# Designing a minibinder against ribonuclease Z

The target was ribonuclease Z from Enterobacteriaceae.

Target sequence: MPRGADILVHEAVHVPSVAKLADSIGNGKTLAEAIASHHTTIEDVGKIAREAHVKKLVLSHLVPATVTDDVWQQEAMKNYQGPVIVGHDNMTINVP

Starting binder sequence: QKKKKKKLPATLRLLPPAKDDKDKRTYRGLELTVDGKTRRLPAASSKSSKPLFFDFSANNVTFTLKGATPVVIRVQ

Structure prediction before any mutation:
């Protein structure tokens, strides 16, 4: 595991929001399980960033799209104390 | 004053997902710009969609997929 890297770019899923969407469709439990199997929970992303001692966390490819930036940041920061950037199309991140 | 550890001046740009989806992925690509030179990062991350760690040093930008061989991009 790279320790002390400058930037981590990571995907995330917000499980409560996926569960809410799954309740609205007939095969939603199977869909939610498939999504969870292909993605990392935002809680775990925060833990990964903390354990790797990265200086900045960039979240990109976030599921589902209905979750607001504030929620993504709050959830990541439960486990990670550094800066959290919620990624958007065409966003530029400066180093340093 | 910013960090003194001879870090490369660089930017990462988050690209919109590619319209051509032969990989069946909607992940954003990444562009890396170092000293005014821009590169699309290798597609090795497209199928794993896993974390990318970037380390910007005075002479190199190194990025690593978890569990993969690091890719080093040297500044010209």

All structures and binding effects described here are computed predictions, and none was measured.

1. The first variant, T11N, P16S and F53W, was predicted to bind worse than the starting design, which remained the baseline. On the binder's first strand, Asn11 lost threonine's contact with the target's Asn94, and in the following loop Ser16 let go of Asn90. The binder's Trp53 reached the target's Ile48 but gave up Pro2 and Ala5, perhaps because the larger ring sat differently.

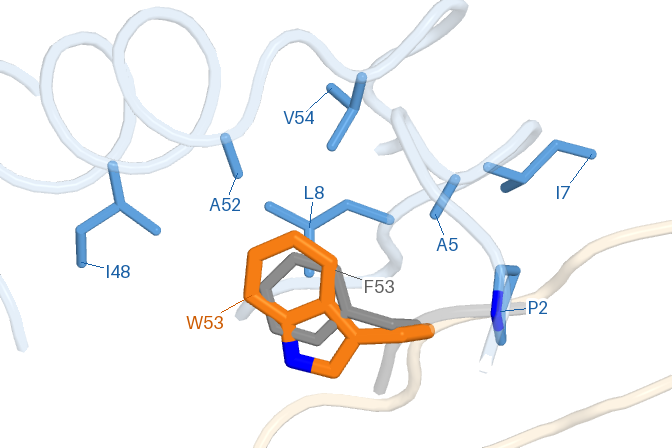
F53W near the target's Pro2, Ala5, Leu8 and Ile48, with the old side chain gray, the new one orange and target residues blue. These views use one predicted model apiece and draw its polar contacts as dashes; the text goes by what most predictions agree on, which may be fewer bonds.

2. P51A was predicted to be neutral and was not kept. Alanine at this position on the binder's sixth strand lay against the target's His10 just as proline had, so the ring seemed dispensable.

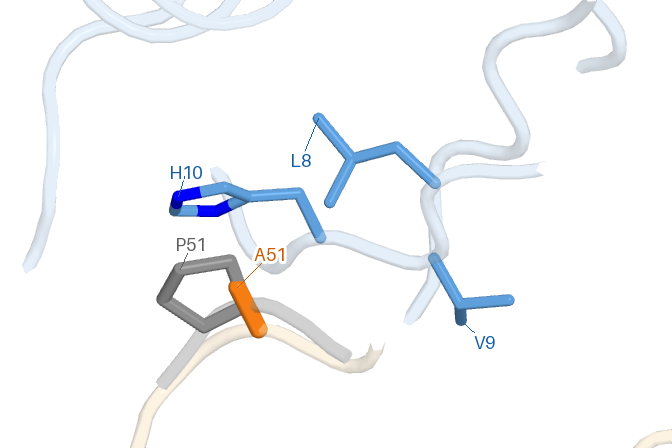
P51A with the target's Leu8, Val9 and His10.

3. With L12W, the binder was predicted to bind far worse. Leu12, on its first strand, had touched the target's Ile7 and made a backbone hydrogen bond with Ile93. Tryptophan may have been too bulky here, though the variant yielded no reliable structure in which to check.

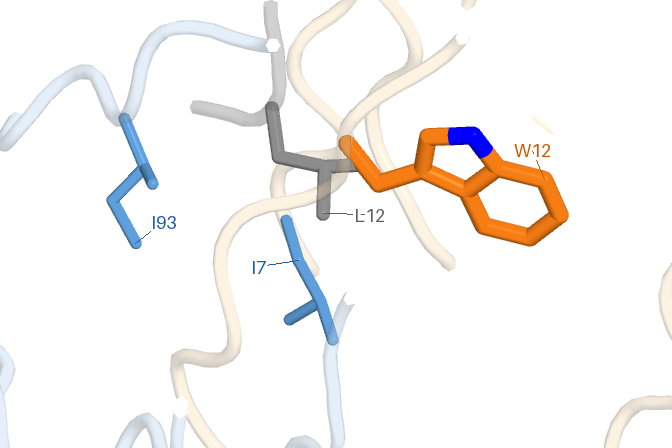
L12W overlaid on the earlier design's pose, near the target's Ile7 and Ile93.

4. Y27L was predicted to be strongly deleterious. Tyr27, on the binder's third strand, had rested against the target's Glu11 and His61, and with leucine the binding position became uncertain. The aromatic ring may have suited these polar neighbors or supported the binder's own fold.

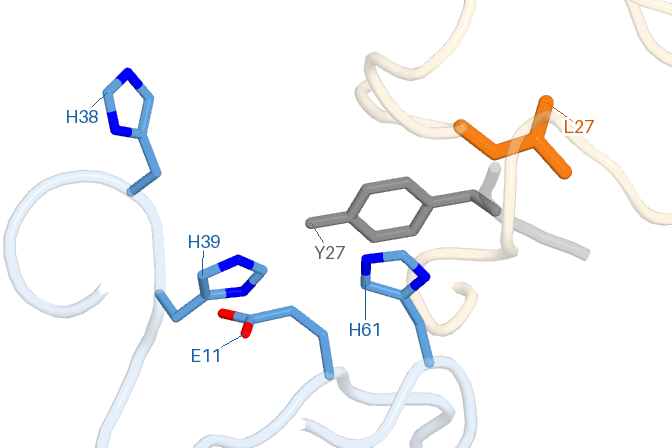
Y27L placed on the earlier design's pose, with the target's Glu11, His38, His39 and His61.

5. Combining L8V with Y27G gave a variant predicted to bind far worse, with no dependable model of the complex. The binder's loop residue Leu8 had only grazed the target's Val95, while glycine removed the Tyr27 side chain altogether. Given the previous variant, losing tyrosine was the likelier cause.

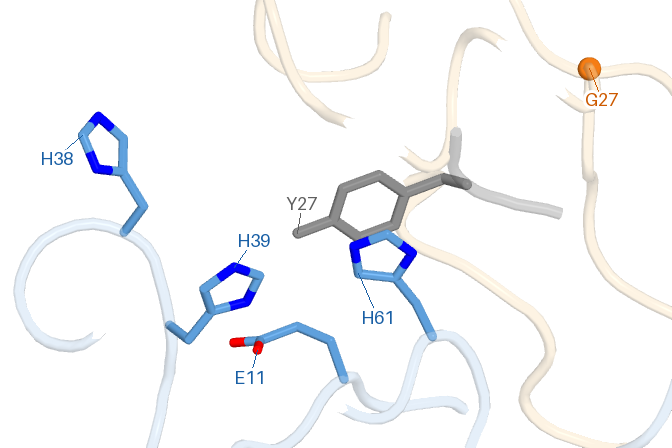
Y27G overlaid on the earlier design's pose, near the target's Glu11 and His61.

6. T11Y, L14Y and L52W together were predicted to be strongly deleterious. All three put large rings on binder strands that met the target. Thr11 had touched the target's Thr92 and Asn94, Leu14 had nestled among Gly87, Met91 and Ile93, and Leu52 had bonded to the backbone of Val9. Crowding was plausible, but no trustworthy arrangement emerged to show it.

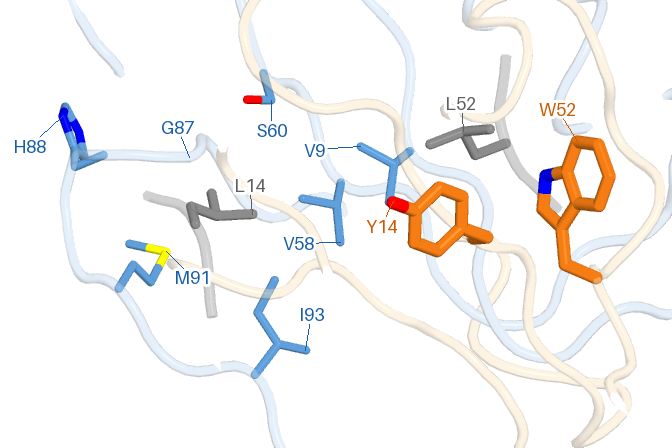
L14Y and L52W laid onto the earlier design's pose, with the target's Val9, Gly87, Met91 and Ile93.

7. The loop changes K7Y and K50W were predicted to leave binding about the same, and neither was kept. The binder's Tyr7 traded a salt bridge with the target's Asp6 for contact with Pro96. Trp50 covered the target's Val9, His10 and Glu11, where lysine had found no steady partner. Gains and losses may have canceled. The binder's Tyr27 also left Glu11 and His61, suggesting that those contacts alone did not explain its importance.

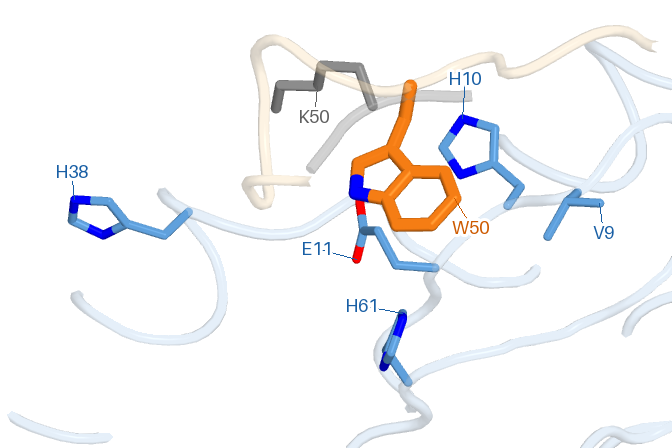
K50W beside the target's Val9, His10 and Glu11.

8. A variant carrying P16A, K50P and P51A was predicted to bind better and became the baseline. The binder's Ala16 stayed against the target's Asp89 and added a backbone hydrogen bond to Asn90. Pro50 made backbone hydrogen bonds with the target's His10 and Glu11, perhaps by stiffening its loop in a useful shape. Since P51A alone had been neutral, the loop changes were the likelier contributors, though their shares could not be separated.

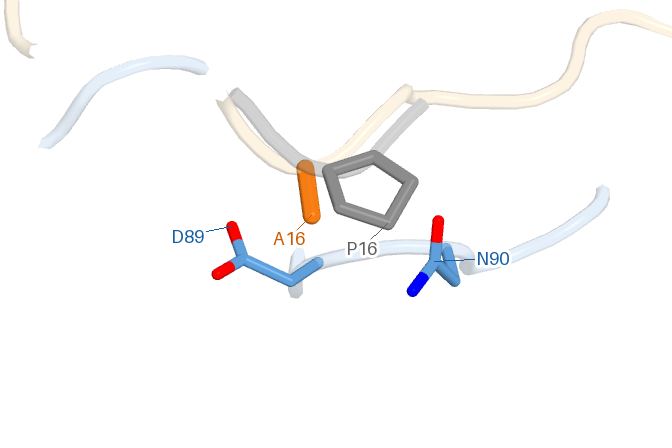
P16A next to the target's Asp89 and Asn90.

9. K7Y, R13Y and L14F were predicted to make binding far worse, and the complex could not be modelled reliably. The changes removed the binder's Lys7 salt bridge to the target's Asp6 and its Arg13 side-chain hydrogen bond to Asn90. They also put a ring in Leu14's place beside the target's Met91 and Ile93. As in variant 6, that site may have been too tight for an aromatic residue.

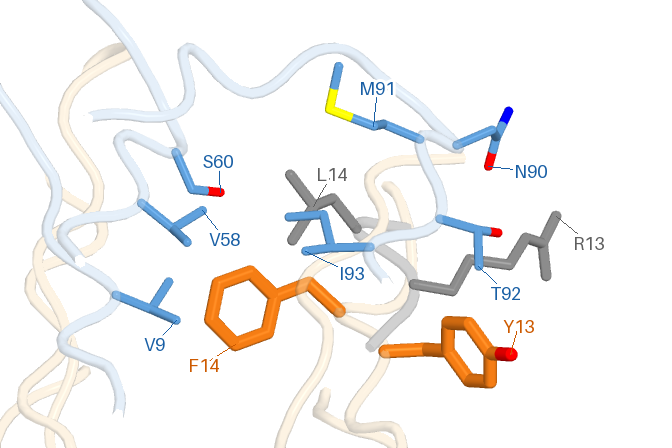
L14F and R13Y overlaid on the earlier design's pose, near the target's Asn90, Met91 and Ile93.

10. F54I on its own was predicted to be beneficial and joined the baseline. On the binder's sixth strand, isoleucine kept the backbone hydrogen bonds to the target's Asp6 and Ile7 but lost phenylalanine's contact with Val9. Elsewhere, the binder's Leu14 reached the target's Val58. Isoleucine branches close to the backbone and favors strands, so it may have steadied the pairing or let the binder settle closer.

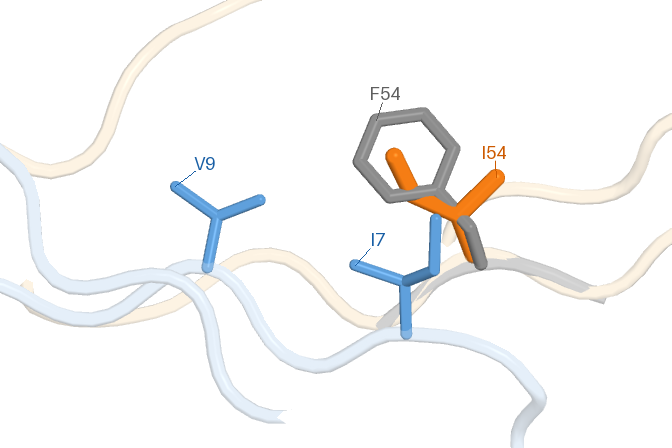
F54I with the target's Ile7 and Val9.

11. The variant with Y27H, L52F and D55E was predicted to bind worse. The binder's Phe52 added side-chain contact with the target's Val9, but His27 lost tyrosine's faint touch on His61. Glu55, on the sixth strand, no longer sat close to the like charge of the target's Asp6, yet it also dropped a hydrogen bond to that residue's backbone. The losses may have outweighed the gains.

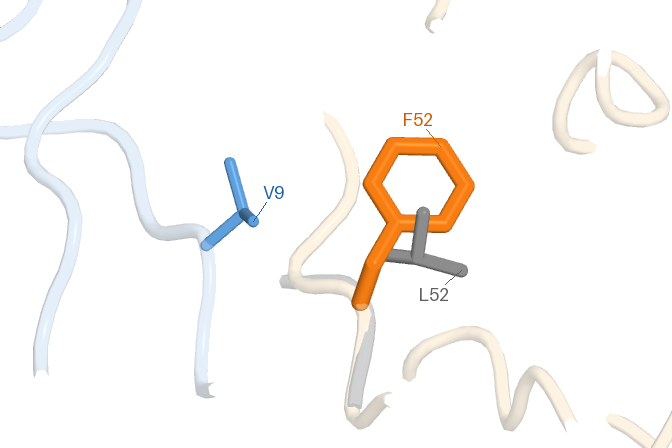
L52F beside the target's Val9.

12. L14Q, R28Y and K47R were predicted to be deleterious as a set. The binder's Gln14 hydrogen-bonded to the target's Ser60 and Asp89 but abandoned leucine's greasy contacts with Val58, Met91 and Ile93. In the binder's loops, Tyr28 leaned on the target's His61, while Arg47 lost the hold lysine had on His38 and His39. The new polar bonds apparently did not make up for what was lost.

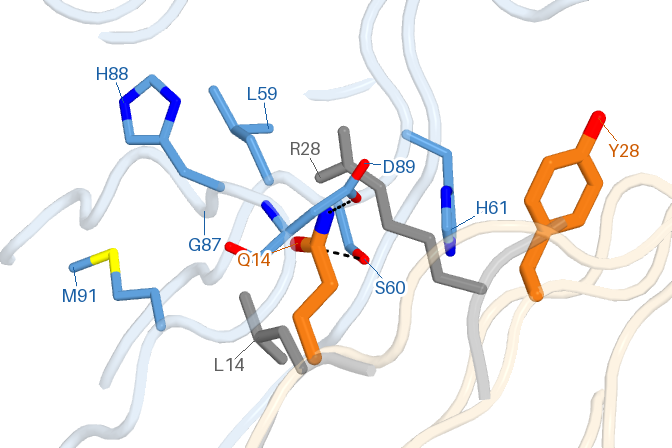
L14Q and R28Y with the target's Ser60, His61, Asp89 and Met91.

13. Making R13Y, L30V and K47E gave a design predicted to bind worse. The binder's Tyr13 preserved arginine's interactions with the target's Asn90, and the shorter Val30, on the fourth strand, hardly reached Val9. Glu47 lost contact with the target's His38 and His39, including the backbone hydrogen bond. That echoed the previous variant and pointed to a role for Lys47, without isolating it.

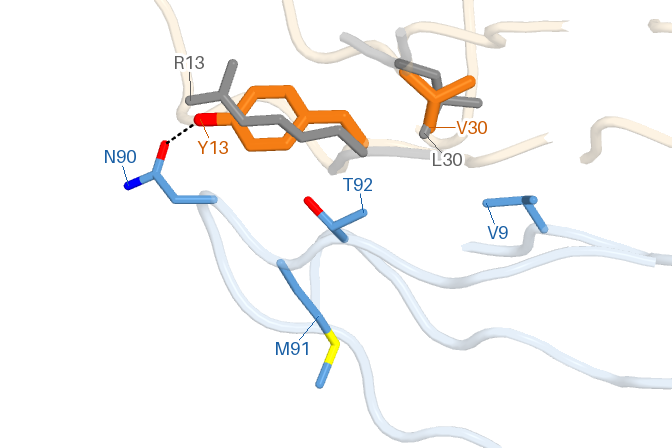
R13Y and L30V near the target's Val9 and Asn90.

14. A44P was predicted to be neutral, so the baseline stood. Proline in this binder loop extended alanine's contact with the target's His10 to Val9 and Glu11, while the binder's Arg13 stopped leaning on Asn90. Touching more residues brought no clear predicted gain.

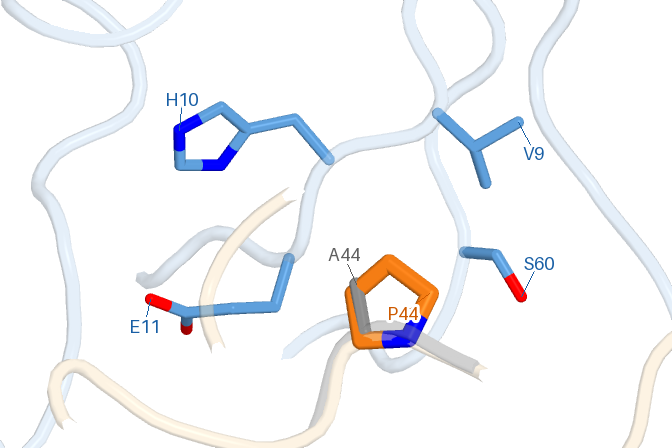
A44P against the target's Val9, His10 and Glu11.

15. R13K, L41I and T64Q were predicted to bind better together, and all were carried forward. The binder's Lys13 lay against the target's Asn90 without arginine's hydrogen bond, and Gln64, in a loop, only brushed Pro2. Position 41, on the binder's fifth strand, had no steady target contact before or after. The contacts thinned, so they did not explain the improvement.

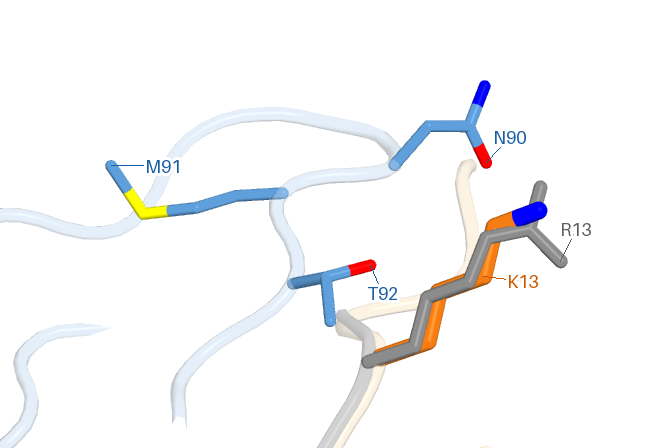
R13K with the target's Asn90, Met91 and Thr92.

16. Pairing A44P with N60R was predicted to be beneficial, and this variant became the baseline. The binder's Pro44 again spanned the target's Val9, His10 and Glu11, and neighboring Ser45 took over the backbone hydrogen bond to His61. The binder's Arg28 formed a salt bridge with the target's Asp89. Arg60, on the binder's seventh strand, made no lasting target contact, like the asparagine before it. A44P had been neutral on an earlier baseline, so the gain could reflect N60R acting indirectly or the changes working in combination.

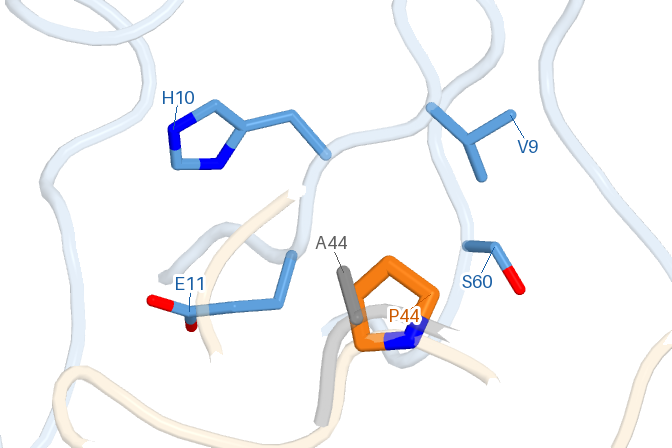
A44P near the target's Val9, His10, Glu11 and Ser60.

17. L15M, S45P and F53H yielded a variant predicted to bind far worse. The binder's loop position 15 remained marginal, but His53 lost phenylalanine's contacts with the target's Met1, Pro2 and Val54, a patch probably ill suited to a polar ring. Pro45, which has no backbone NH, lost the hydrogen bond to the target's His61, and the adjacent Pro44 came away from the target too.

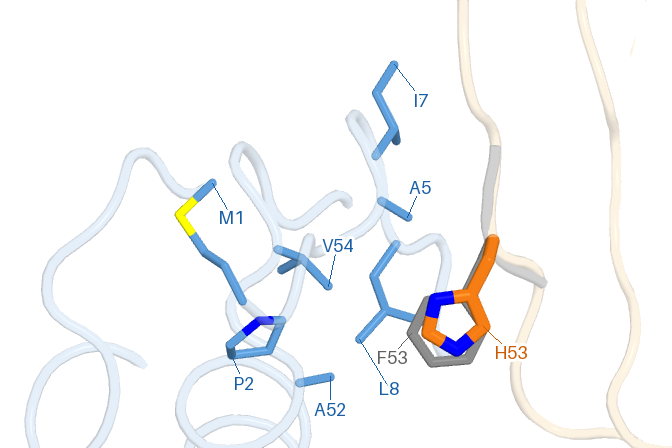
F53H among the target's Met1, Pro2, Ala5, Leu8 and Val54.

18. Together, L12W, S45Q and K47N were predicted to be strongly deleterious. The binder's Trp12 kept its backbone bond to the target's Ile93 and lay against that residue, but Leu14 lost Val58 and Gly87, as if the bulky ring had displaced the strand. The binder's Gln45 and Asn47 also gave up the contacts with the target's His61, His38 and His39.

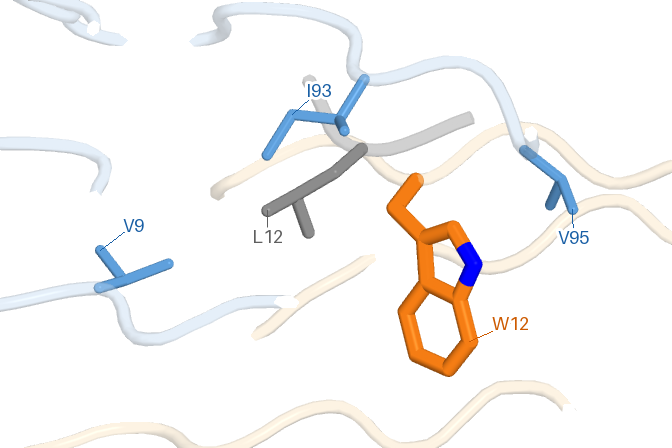
L12W with the target's Val9, Ile93 and Val95.

19. With L52M and F56W, the design was predicted to bind far worse. Both binder positions kept their backbone hydrogen bonds, but Met52 no longer pressed its side chain against the target's Val9, and Trp56, in the loop after the sixth strand, lost Pro96. Poorer fit may have contributed, although such modest losses did not fully explain so large a drop.

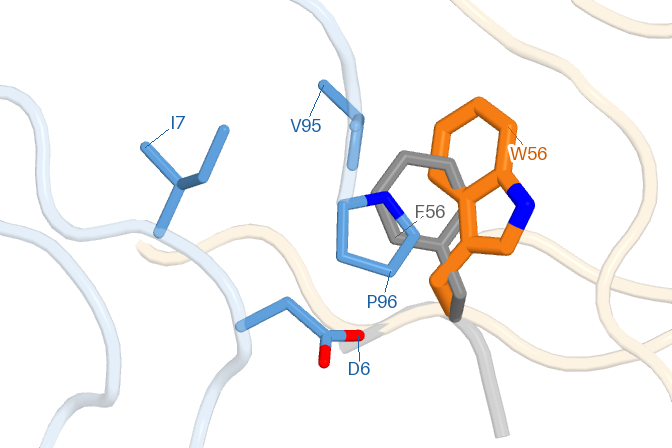
F56W beside the target's Asp6, Val95 and Pro96.

The best design overall was variant 16, which carried R13K, P16A, L41I, A44P, K50P, P51A, F54I, N60R and T64Q. It was predicted to bind far better than the starting design, and its interface was modelled with confidence.

Final binder sequence: QKKKKKKLPATLKLLAPAKDDKDKRTYRGLELTVDGKTRRIPAPSSKSSPALFIDFSANRVTFQLKGATPVVIRVQ

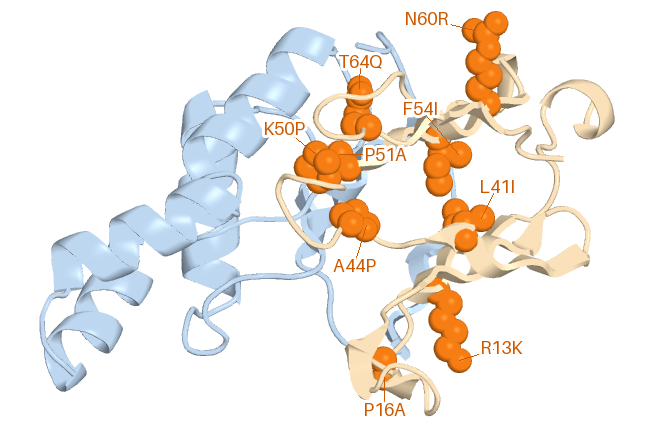
The whole final complex, with the target pale blue, the binder pale orange and side chains that differ from the start as orange spheres.

For this target, the predictions favor a binder that pairs backbone to backbone along two stretches. Binder positions 10, 12 and 14 bond with the target's Val95, Ile93, Met91 and Asn90, while positions 50, 52 and 54 bond with Glu11, Val9, Ile7 and Asp6. The preferred side chains there are mostly hydrophobic and moderate in size: leucine at 12, 14 and 52, and isoleucine at 54. Phenylalanine suits binder position 53, against the target's Met1, Pro2, Ala5, Leu8 and Val54, and position 56, against Val95 and Pro96.

Around this core, the favored binder has prolines at 44 and 50 near the target's His10 and Glu11, Ser45 by His61, Lys47 by His38 and His39, and Arg28 opposite the negative charge of Asp89. The predictions argue most directly against tryptophan at binder position 12 and against replacing Tyr27, even though that tyrosine has no steady target contact in the final model. More tentatively, because these changes came in groups, they disfavor aromatic or polar residues at binder position 14, tryptophan or histidine at 53, tryptophan at 56, and replacing Ser45 or Lys47.